The target is an MmcQ/YjbR family DNA-binding protein from Alphaproteobacteria: MWLRQQDHPSYSAAMSRQIVNAICRTFPGAEVSDPWGGGHDAWKVGGKMFACIGSTMPGVSVKTDSVETAQMLIDAGVGVRAPYFHRSWVNLPWSTSKDELRYRLAASYRLVRSGLTKTAQARLDPFE

The starting design is a 64-residue minibinder: MLTPREVFEILKKNPELLKNHKKVLKFLVKEGKITEKTQEALDTLFDNFDIAEYDPAFEAFIGR

The predicted pose of the binder on its target:
Amino acid sequence: MWLRQQDHPSYSAAMSRQIVNAICRTFPGAEVSDPWGGGHDAWKVGGKMFACIGSTMPGVSVKTDSVETAQMLIDAGVGVRAPYFHRSWVNLPWSTSKDELRYRLAASYRLVRSGLTKTAQARLDPFE
Amino acid sequence: MLTPREVFEILKKNPELLKNHKKVLKFLVKEGKITEKTQEALDTLFDNFDIAEYDPAFEAFIGR
């Protein structure tokens, strides 16, 4: 049953951070920086952030399409309130499965990418 | 040269400048008044964060 699938692996925080960074690195035009020198991984596309690791809460914070969506995810136990962020963001704890992380990171990336100017989007390789 | 704290306080207290923070920060970089690092730090804050609550790393960056 659990031969090669790890829906609930016991990853260290460092391993989970590596998994998230590996996923984000695959997105077209994604770049990482540490805006404040505090050890954050702030992932951006077109200069706009779509994921952030290294806040005071363990996990990765991602943008959702609305305050209502963020609240629904929190109520469902998928994530928690992302500290300091606007209310449309949620924090995904390191217990989150790799598949859920990939889904939520891609959704945030798409959302932020779609808000860039048409010229900025045209410079990016296609993403599906 | 303006410090990151000075720019942050100016923008926070001036709604028209805050509304246009990207243009203001770009102008300040072009004029040599702030670095690109300061531009990124403040732009990231104003784009994504509730400025009534601050990440401790941001507080350290602006020179508390």

The site spans target strands carrying Ser33, Lys44, Lys48, Met49 and Trp89, and loops carrying Pro35, Trp36, His40, Tyr84, Phe85 and His86. The binder meets this aromatic-rich surface mainly with its third and fourth helices and the loop between them.

Every structure and binding effect here is computed, and none has been measured. Each step modifies the incumbent, the best design so far, and its changes carry forward only if predicted binding improves.

The first step makes two changes in the fourth helix, D55K and A57V. Both original residues touch the target's Trp36, and Asp55 also meets its Tyr84 and hydrogen-bonds to its His40. Predicted binding is reduced. Lys55 finds no lasting partner, while Val57 lies against target Tyr84. Losing the aspartate's contacts may matter, but either change could be responsible.

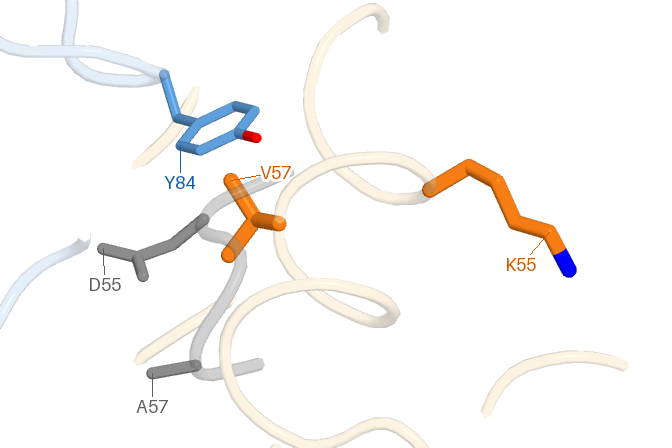
D55K and A57V near target Tyr84, with the old binder laid onto the new pose, old side chains gray, new ones orange and the target blue. Dashes in these pictures mark polar contacts in a single prediction; a bond that most other predictions lack is treated as absent in the text.

Next come K37F and A41P in the third helix. Lys37 hydrogen-bonds to the backbone of target Asp34, and Ala41's backbone bonds to target Trp36. The modelled interaction gets much weaker, and the binder cannot be placed reliably. Proline lacks the amide hydrogen a helix uses, making it a suspect, though it is not tested alone.

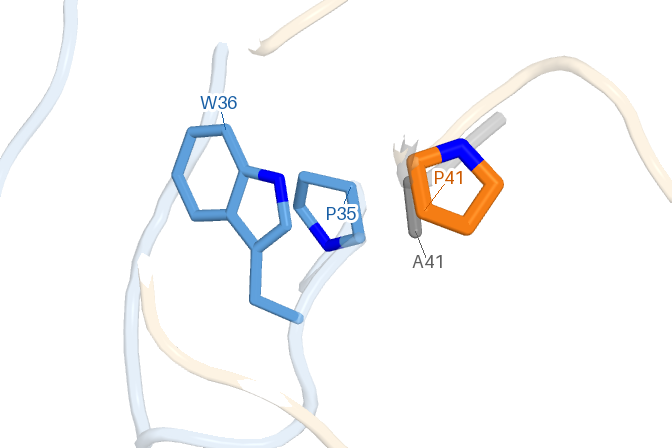
A41P beside the target's Pro35 and Trp36.

N48H alters the end of that helix, where Asn48 nestles against the target's Met49, Phe85 and Trp89 and pairs backbones with its His86. Predicted affinity is lower. Histidine adds a hydrogen bond to the backbone of target Met49, but the binder shifts and its Asp55 lets go of target His40. The local gain may come at a cost farther away.

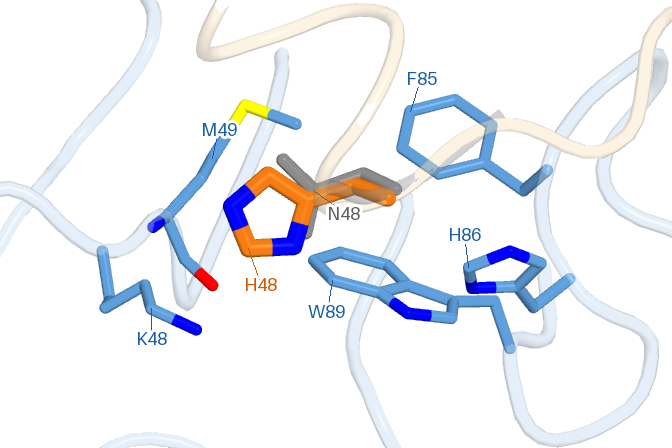
N48H among target residues Lys48, Met49, Phe85, His86 and Trp89.

N48R puts arginine into the same niche. Predicted binding is sharply reduced, with no dependable bound arrangement. A long, positive side chain probably fits poorly in a snug spot near the target's Lys48.

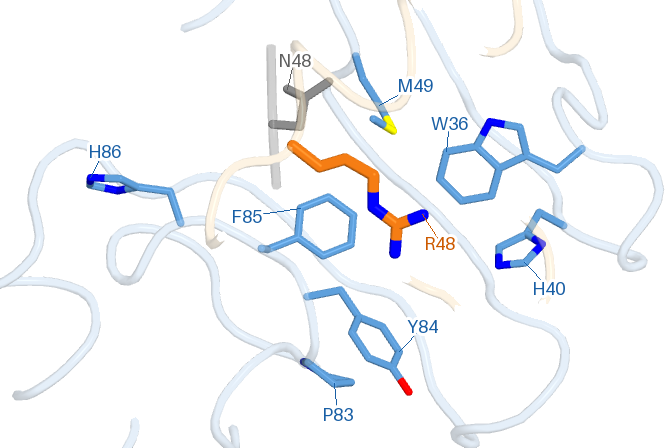
N48R with target residues including Trp36, Met49, Tyr84 and Phe85.

The following step pairs N48D with D47R, whose original aspartate only grazes the target's Lys48 and His86. Predicted affinity is far lower, and the binder's placement is uncertain. Aspartate matches asparagine's size, so partly burying its charge could be the cost, although the new arginine may contribute.

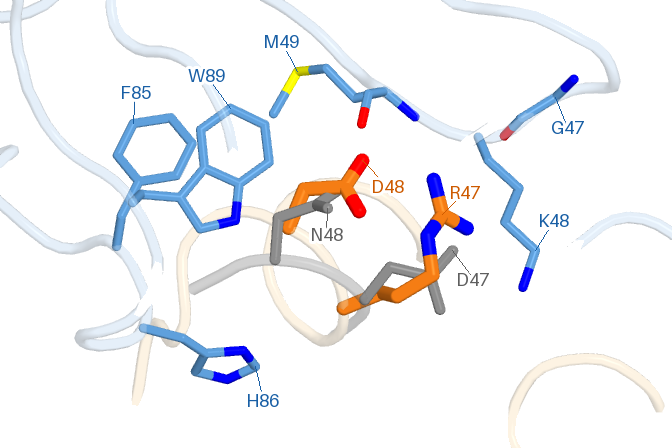
N48D and D47R laid onto the earlier design's pose, near target Lys48, Met49, His86 and Trp89.

I62F and R64Q alter the binder's tail, where neither original residue has a persistent target contact. The modelled interaction gets stronger, and this becomes the incumbent. The new residues have no persistent contacts either. Elsewhere, binder Asp47 and Asp55 gain hydrogen bonds to target His86 and Thr56, while bonds to target Ser33 and Asp34 disappear. These exchanges do not clearly explain the gain.

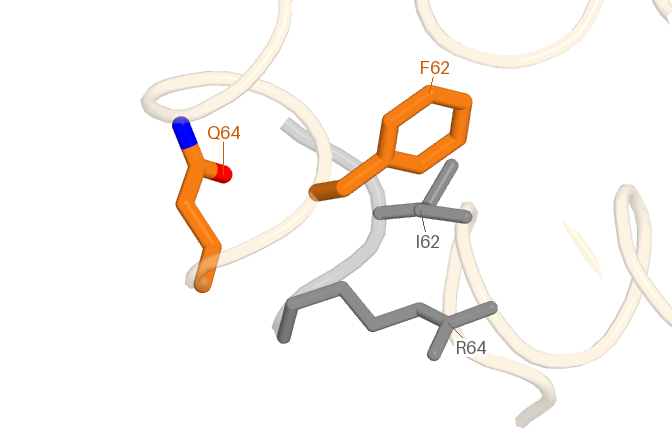
I62F and R64Q, with no target residue close enough to draw.

Back in the third helix, T44M comes with L45V. Both old residues touch target Trp36, and Thr44 also rests on the target's Met49 and hydrogen-bonds to its Lys44. Predicted binding is reduced. The replacements keep the packing, but the hydrogen bond goes and the binder moves. Threonine's hydroxyl may be worth more here than extra greasy surface.

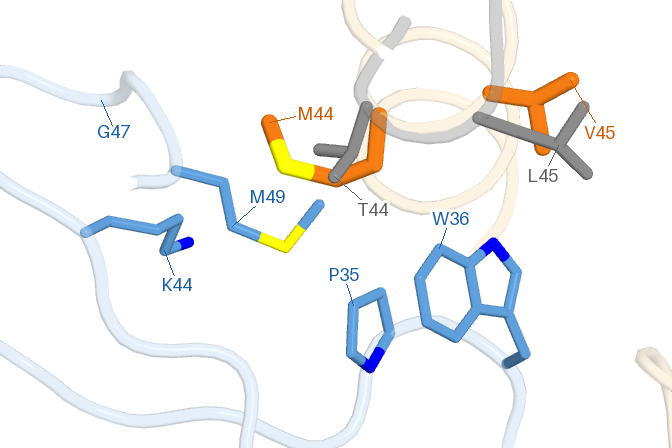
T44M and L45V near target Pro35, Trp36, Lys44 and Met49.

E40A and F49Y arrive together. Binder Glu40 forms a salt bridge with target Lys44, while Phe49, in the connecting loop, sits among the target's Trp36, Met49, Tyr84 and Phe85. The pair lowers predicted affinity. Alanine cannot form the bridge, and tyrosine keeps the aromatic neighbours but loses target Met49. Either loss could count.

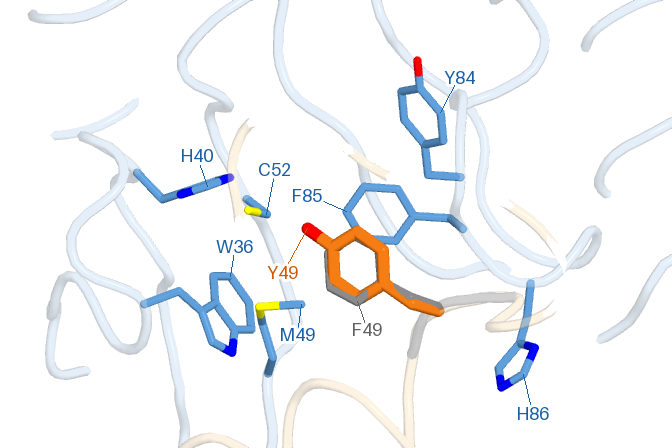
F49Y amid target residues including Trp36, Met49, Tyr84 and Phe85.

E40M changes only the glutamate that pairs with target Lys44. Predicted binding is essentially unchanged, so the incumbent stays. Methionine merely brushes the lysine, suggesting that the salt bridge is dispensable in this design and that its loss alone may not explain the previous step.

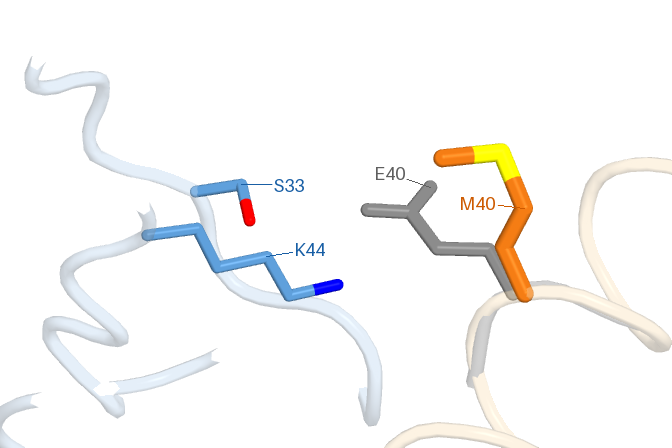
E40M beside the target's Ser33 and Lys44.

A41M enlarges an alanine that lies against target Pro35 and bonds through its backbone to target Trp36. The modelled interaction gets much weaker. Methionine retains both contacts and adds packing against the tryptophan, yet binder Phe49, Glu53 and Asp55 lose contacts. Bulk here plausibly disturbs how the rest of the binder sits.

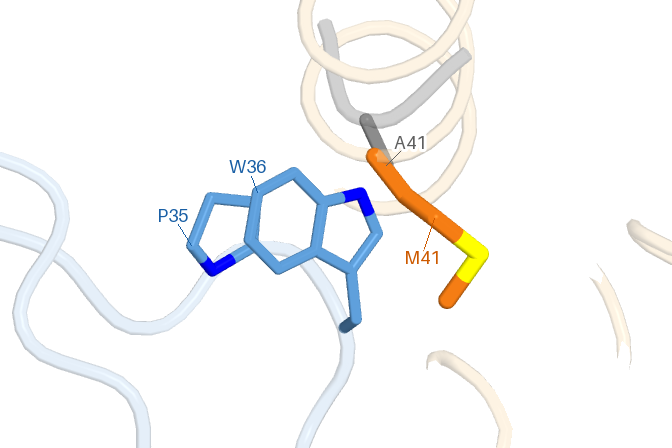
A41M next to target Pro35 and Trp36.

N48H returns, now with Y54M. Asn48 touches the target's Met49, His86 and Trp89, while Tyr54, in the fourth helix, skims its Tyr84. Predicted affinity is about the same, and neither change is kept. Histidine again bonds to the backbone of target Met49 as the binder shifts, and Met54 has no steady partner. Both Y54M and the altered tail distinguish this from the earlier histidine step, so the cause of the milder result is unclear.

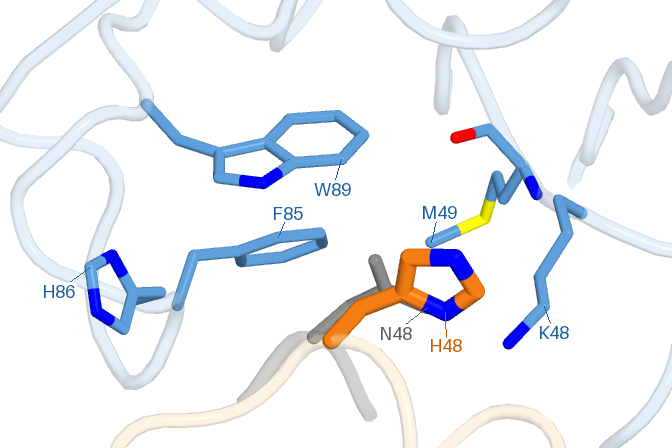
N48H with the target's Lys48, Met49, Phe85, His86 and Trp89.

A57I replaces a fourth-helix alanine in faint contact with the target's Gly38, His40, Gly54 and Thr56. Predicted binding is greatly reduced. Isoleucine lies against target Tyr84, and binder Asp55 loses its bond to target Thr56. Together with the earlier valine, this suggests little room for a branched side chain.

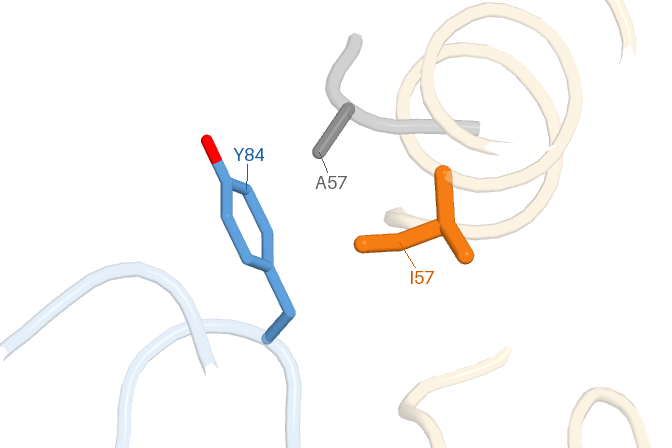
A57I near target Tyr84, with the old binder laid onto the new pose.

One position along, F58M replaces a ring resting on the target's Trp36 and His40. The modelled interaction weakens. Methionine gives up both partners and only glances off target Tyr84. A flat ring probably fills this space better, and a new salt bridge from binder Glu53 to target Arg81 does not make up the difference.

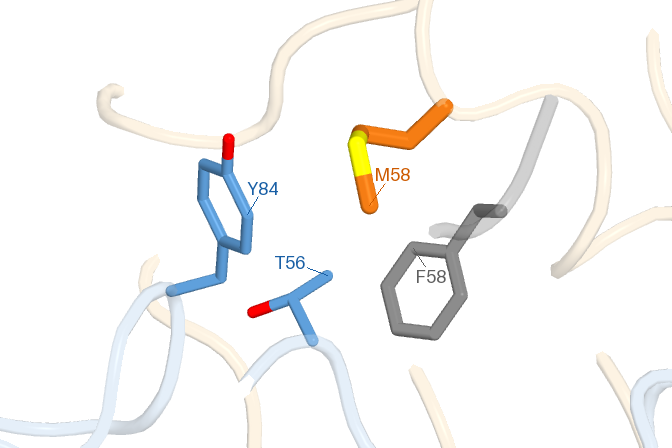
F58M near target Thr56 and Tyr84, with the old binder laid onto the new pose.

P56K exchanges a fourth-helix proline that leans on target Tyr84. Predicted affinity is higher, giving a new incumbent. Lysine keeps that contact while the binder repositions, restoring hydrogen bonds from its Lys37 and Glu40 to target Asp34 and Ser33, though some other contacts go. Removing proline may let the helix settle more comfortably.

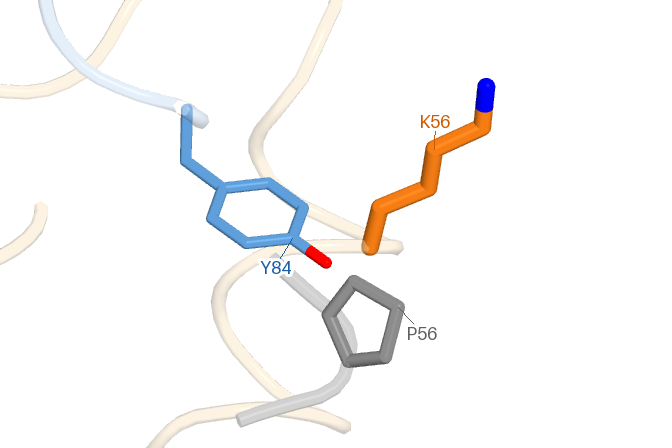
P56K beside target Tyr84, with the old binder laid onto the new pose.

T44Y and F61Y introduce tyrosines into separate helices. Thr44 sits among the target's Pro35, Trp36, Lys44 and Met49, and Phe61 touches its Trp36, His40, Ser55 and Tyr84. Predicted binding falls steeply, leaving no trustworthy bound structure. Crowding at the enclosed threonine position is a reasonable guess, but the two effects cannot be separated.

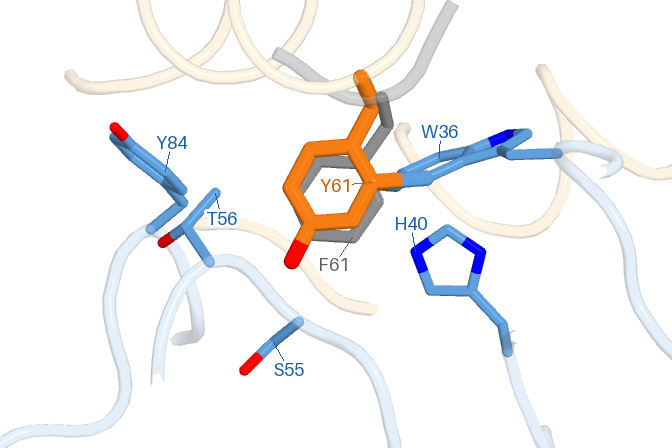
F61Y with target Trp36, His40, Ser55, Thr56 and Tyr84.

E40A is then combined with D50E. Binder Glu40 now contacts the target's Ser33, Pro35 and Lys44, while Asp50 in the loop forms salt bridges with target Arg81 and Arg87. The result is lower predicted affinity. Ala40 hardly reaches the target. Glu50 keeps a backbone bond to target Tyr84 and gains a bond to the backbone of target Arg87, but loses the bridges, perhaps because its extra length misplaces the charge. Either change may be at fault.

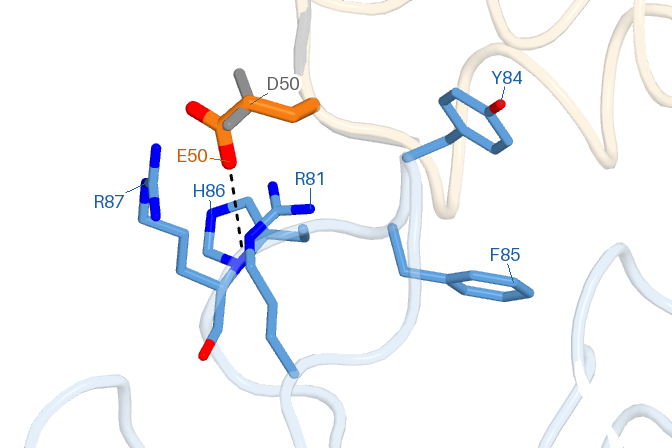
D50E near target Arg81, Tyr84, Phe85, His86 and Arg87.

F49M and F61L swap two rings for nonaromatic, hydrophobic side chains. Both phenylalanines touch the target's Trp36 and Tyr84, among other neighbours. Predicted binding is improved, and both changes join the incumbent. The binder's new Met49 keeps contact with target Trp36, Tyr84 and Phe85, while Leu61 retains only the tryptophan. Slimmer side chains may fit better among these rings, though neither change can be credited alone.

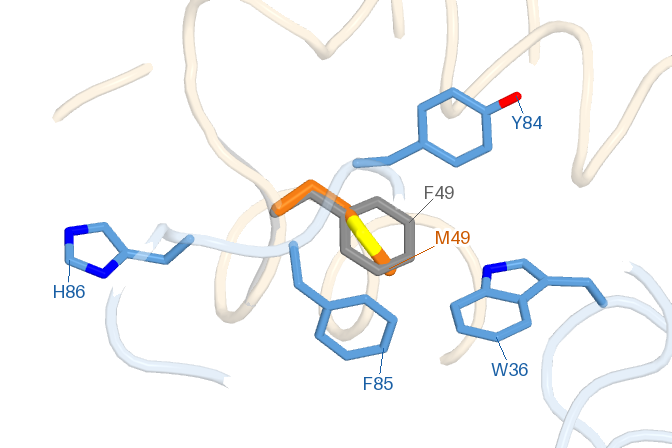
F49M among the target's Trp36, Tyr84, Phe85 and His86.

A41V and D43Q revisit the third helix, where Ala41's backbone bonds to target Trp36 and Asp43 just reaches target Gly47. The modelled interaction becomes far weaker. Valine adds packing against the tryptophan, Gln43 has no lasting contact, and binder Thr44 stops packing against target Lys44. As with methionine, extra bulk at position 41 is the likely problem.

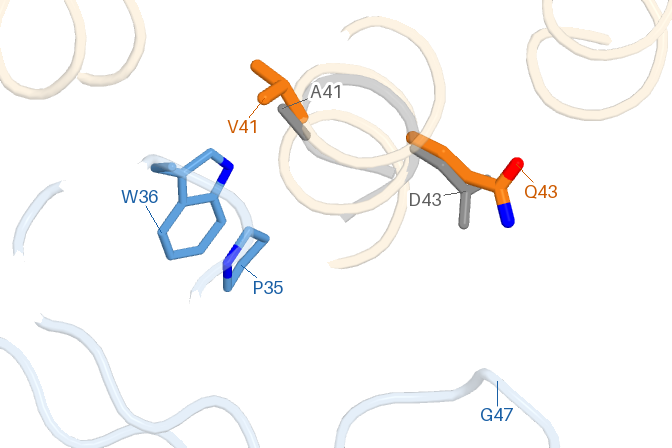
A41V and D43Q near target Pro35, Trp36 and Gly47.

A60I enlarges a fourth-helix alanine lying against target Tyr84. Predicted affinity stays about level, and the change is not kept. Isoleucine holds the same contact, while binder Leu61 gains contact with that tyrosine and Lys56 loses it. The packing seems simply to be redistributed.

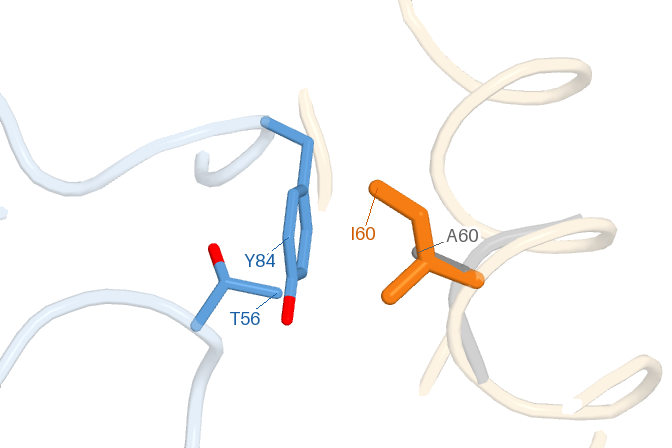
A60I beside the target's Thr56 and Tyr84.

The best design overall carries F49M, P56K, F61L, I62F and R64Q, with a confidently modelled interface and much stronger predicted binding than the start: MLTPREVFEILKKNPELLKNHKKVLKFLVKEGKITEKTQEALDTLFDNMDIAEYDKAFEALFGQ

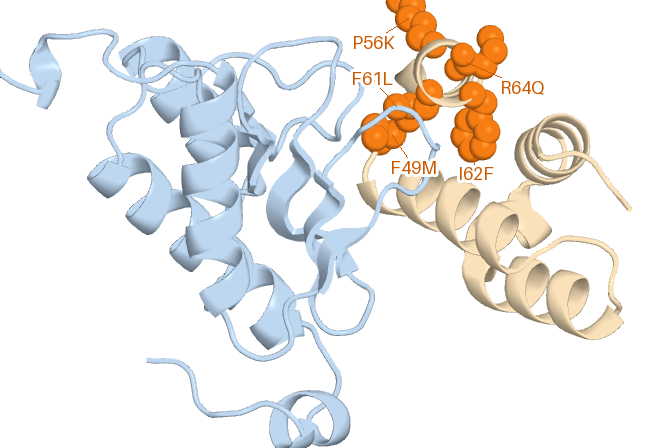
The whole final complex, with the target pale blue, the binder pale orange and side chains that differ from the start as orange spheres.

The predictions favor a binder that wraps the target's Trp36 and Tyr84 in well-fitted packing. Binder Met49 touches both rings, Leu61 and Phe62 cover the tryptophan, and Glu53, Lys56, Ala57 and Ala60 line the tyrosine. Methionine at binder position 49 and leucine at 61 are favored as a pair, lysine is preferred to proline at 56, and phenylalanine to methionine at 58.

Beside that packing, the predictions favor compact polar residues on the binder: Thr44 bonding to target Lys44, and Asn48 and Asp50 pairing backbones with target His86 and Tyr84. The evidence at 44 and 50 comes only from paired changes. Binder position 40 tolerates methionine and 60 tolerates isoleucine, without predicted gain. The clearest things to avoid are arginine at binder position 48 and added bulk at 41 or 57, where alanine fares best even though larger side chains make new contacts.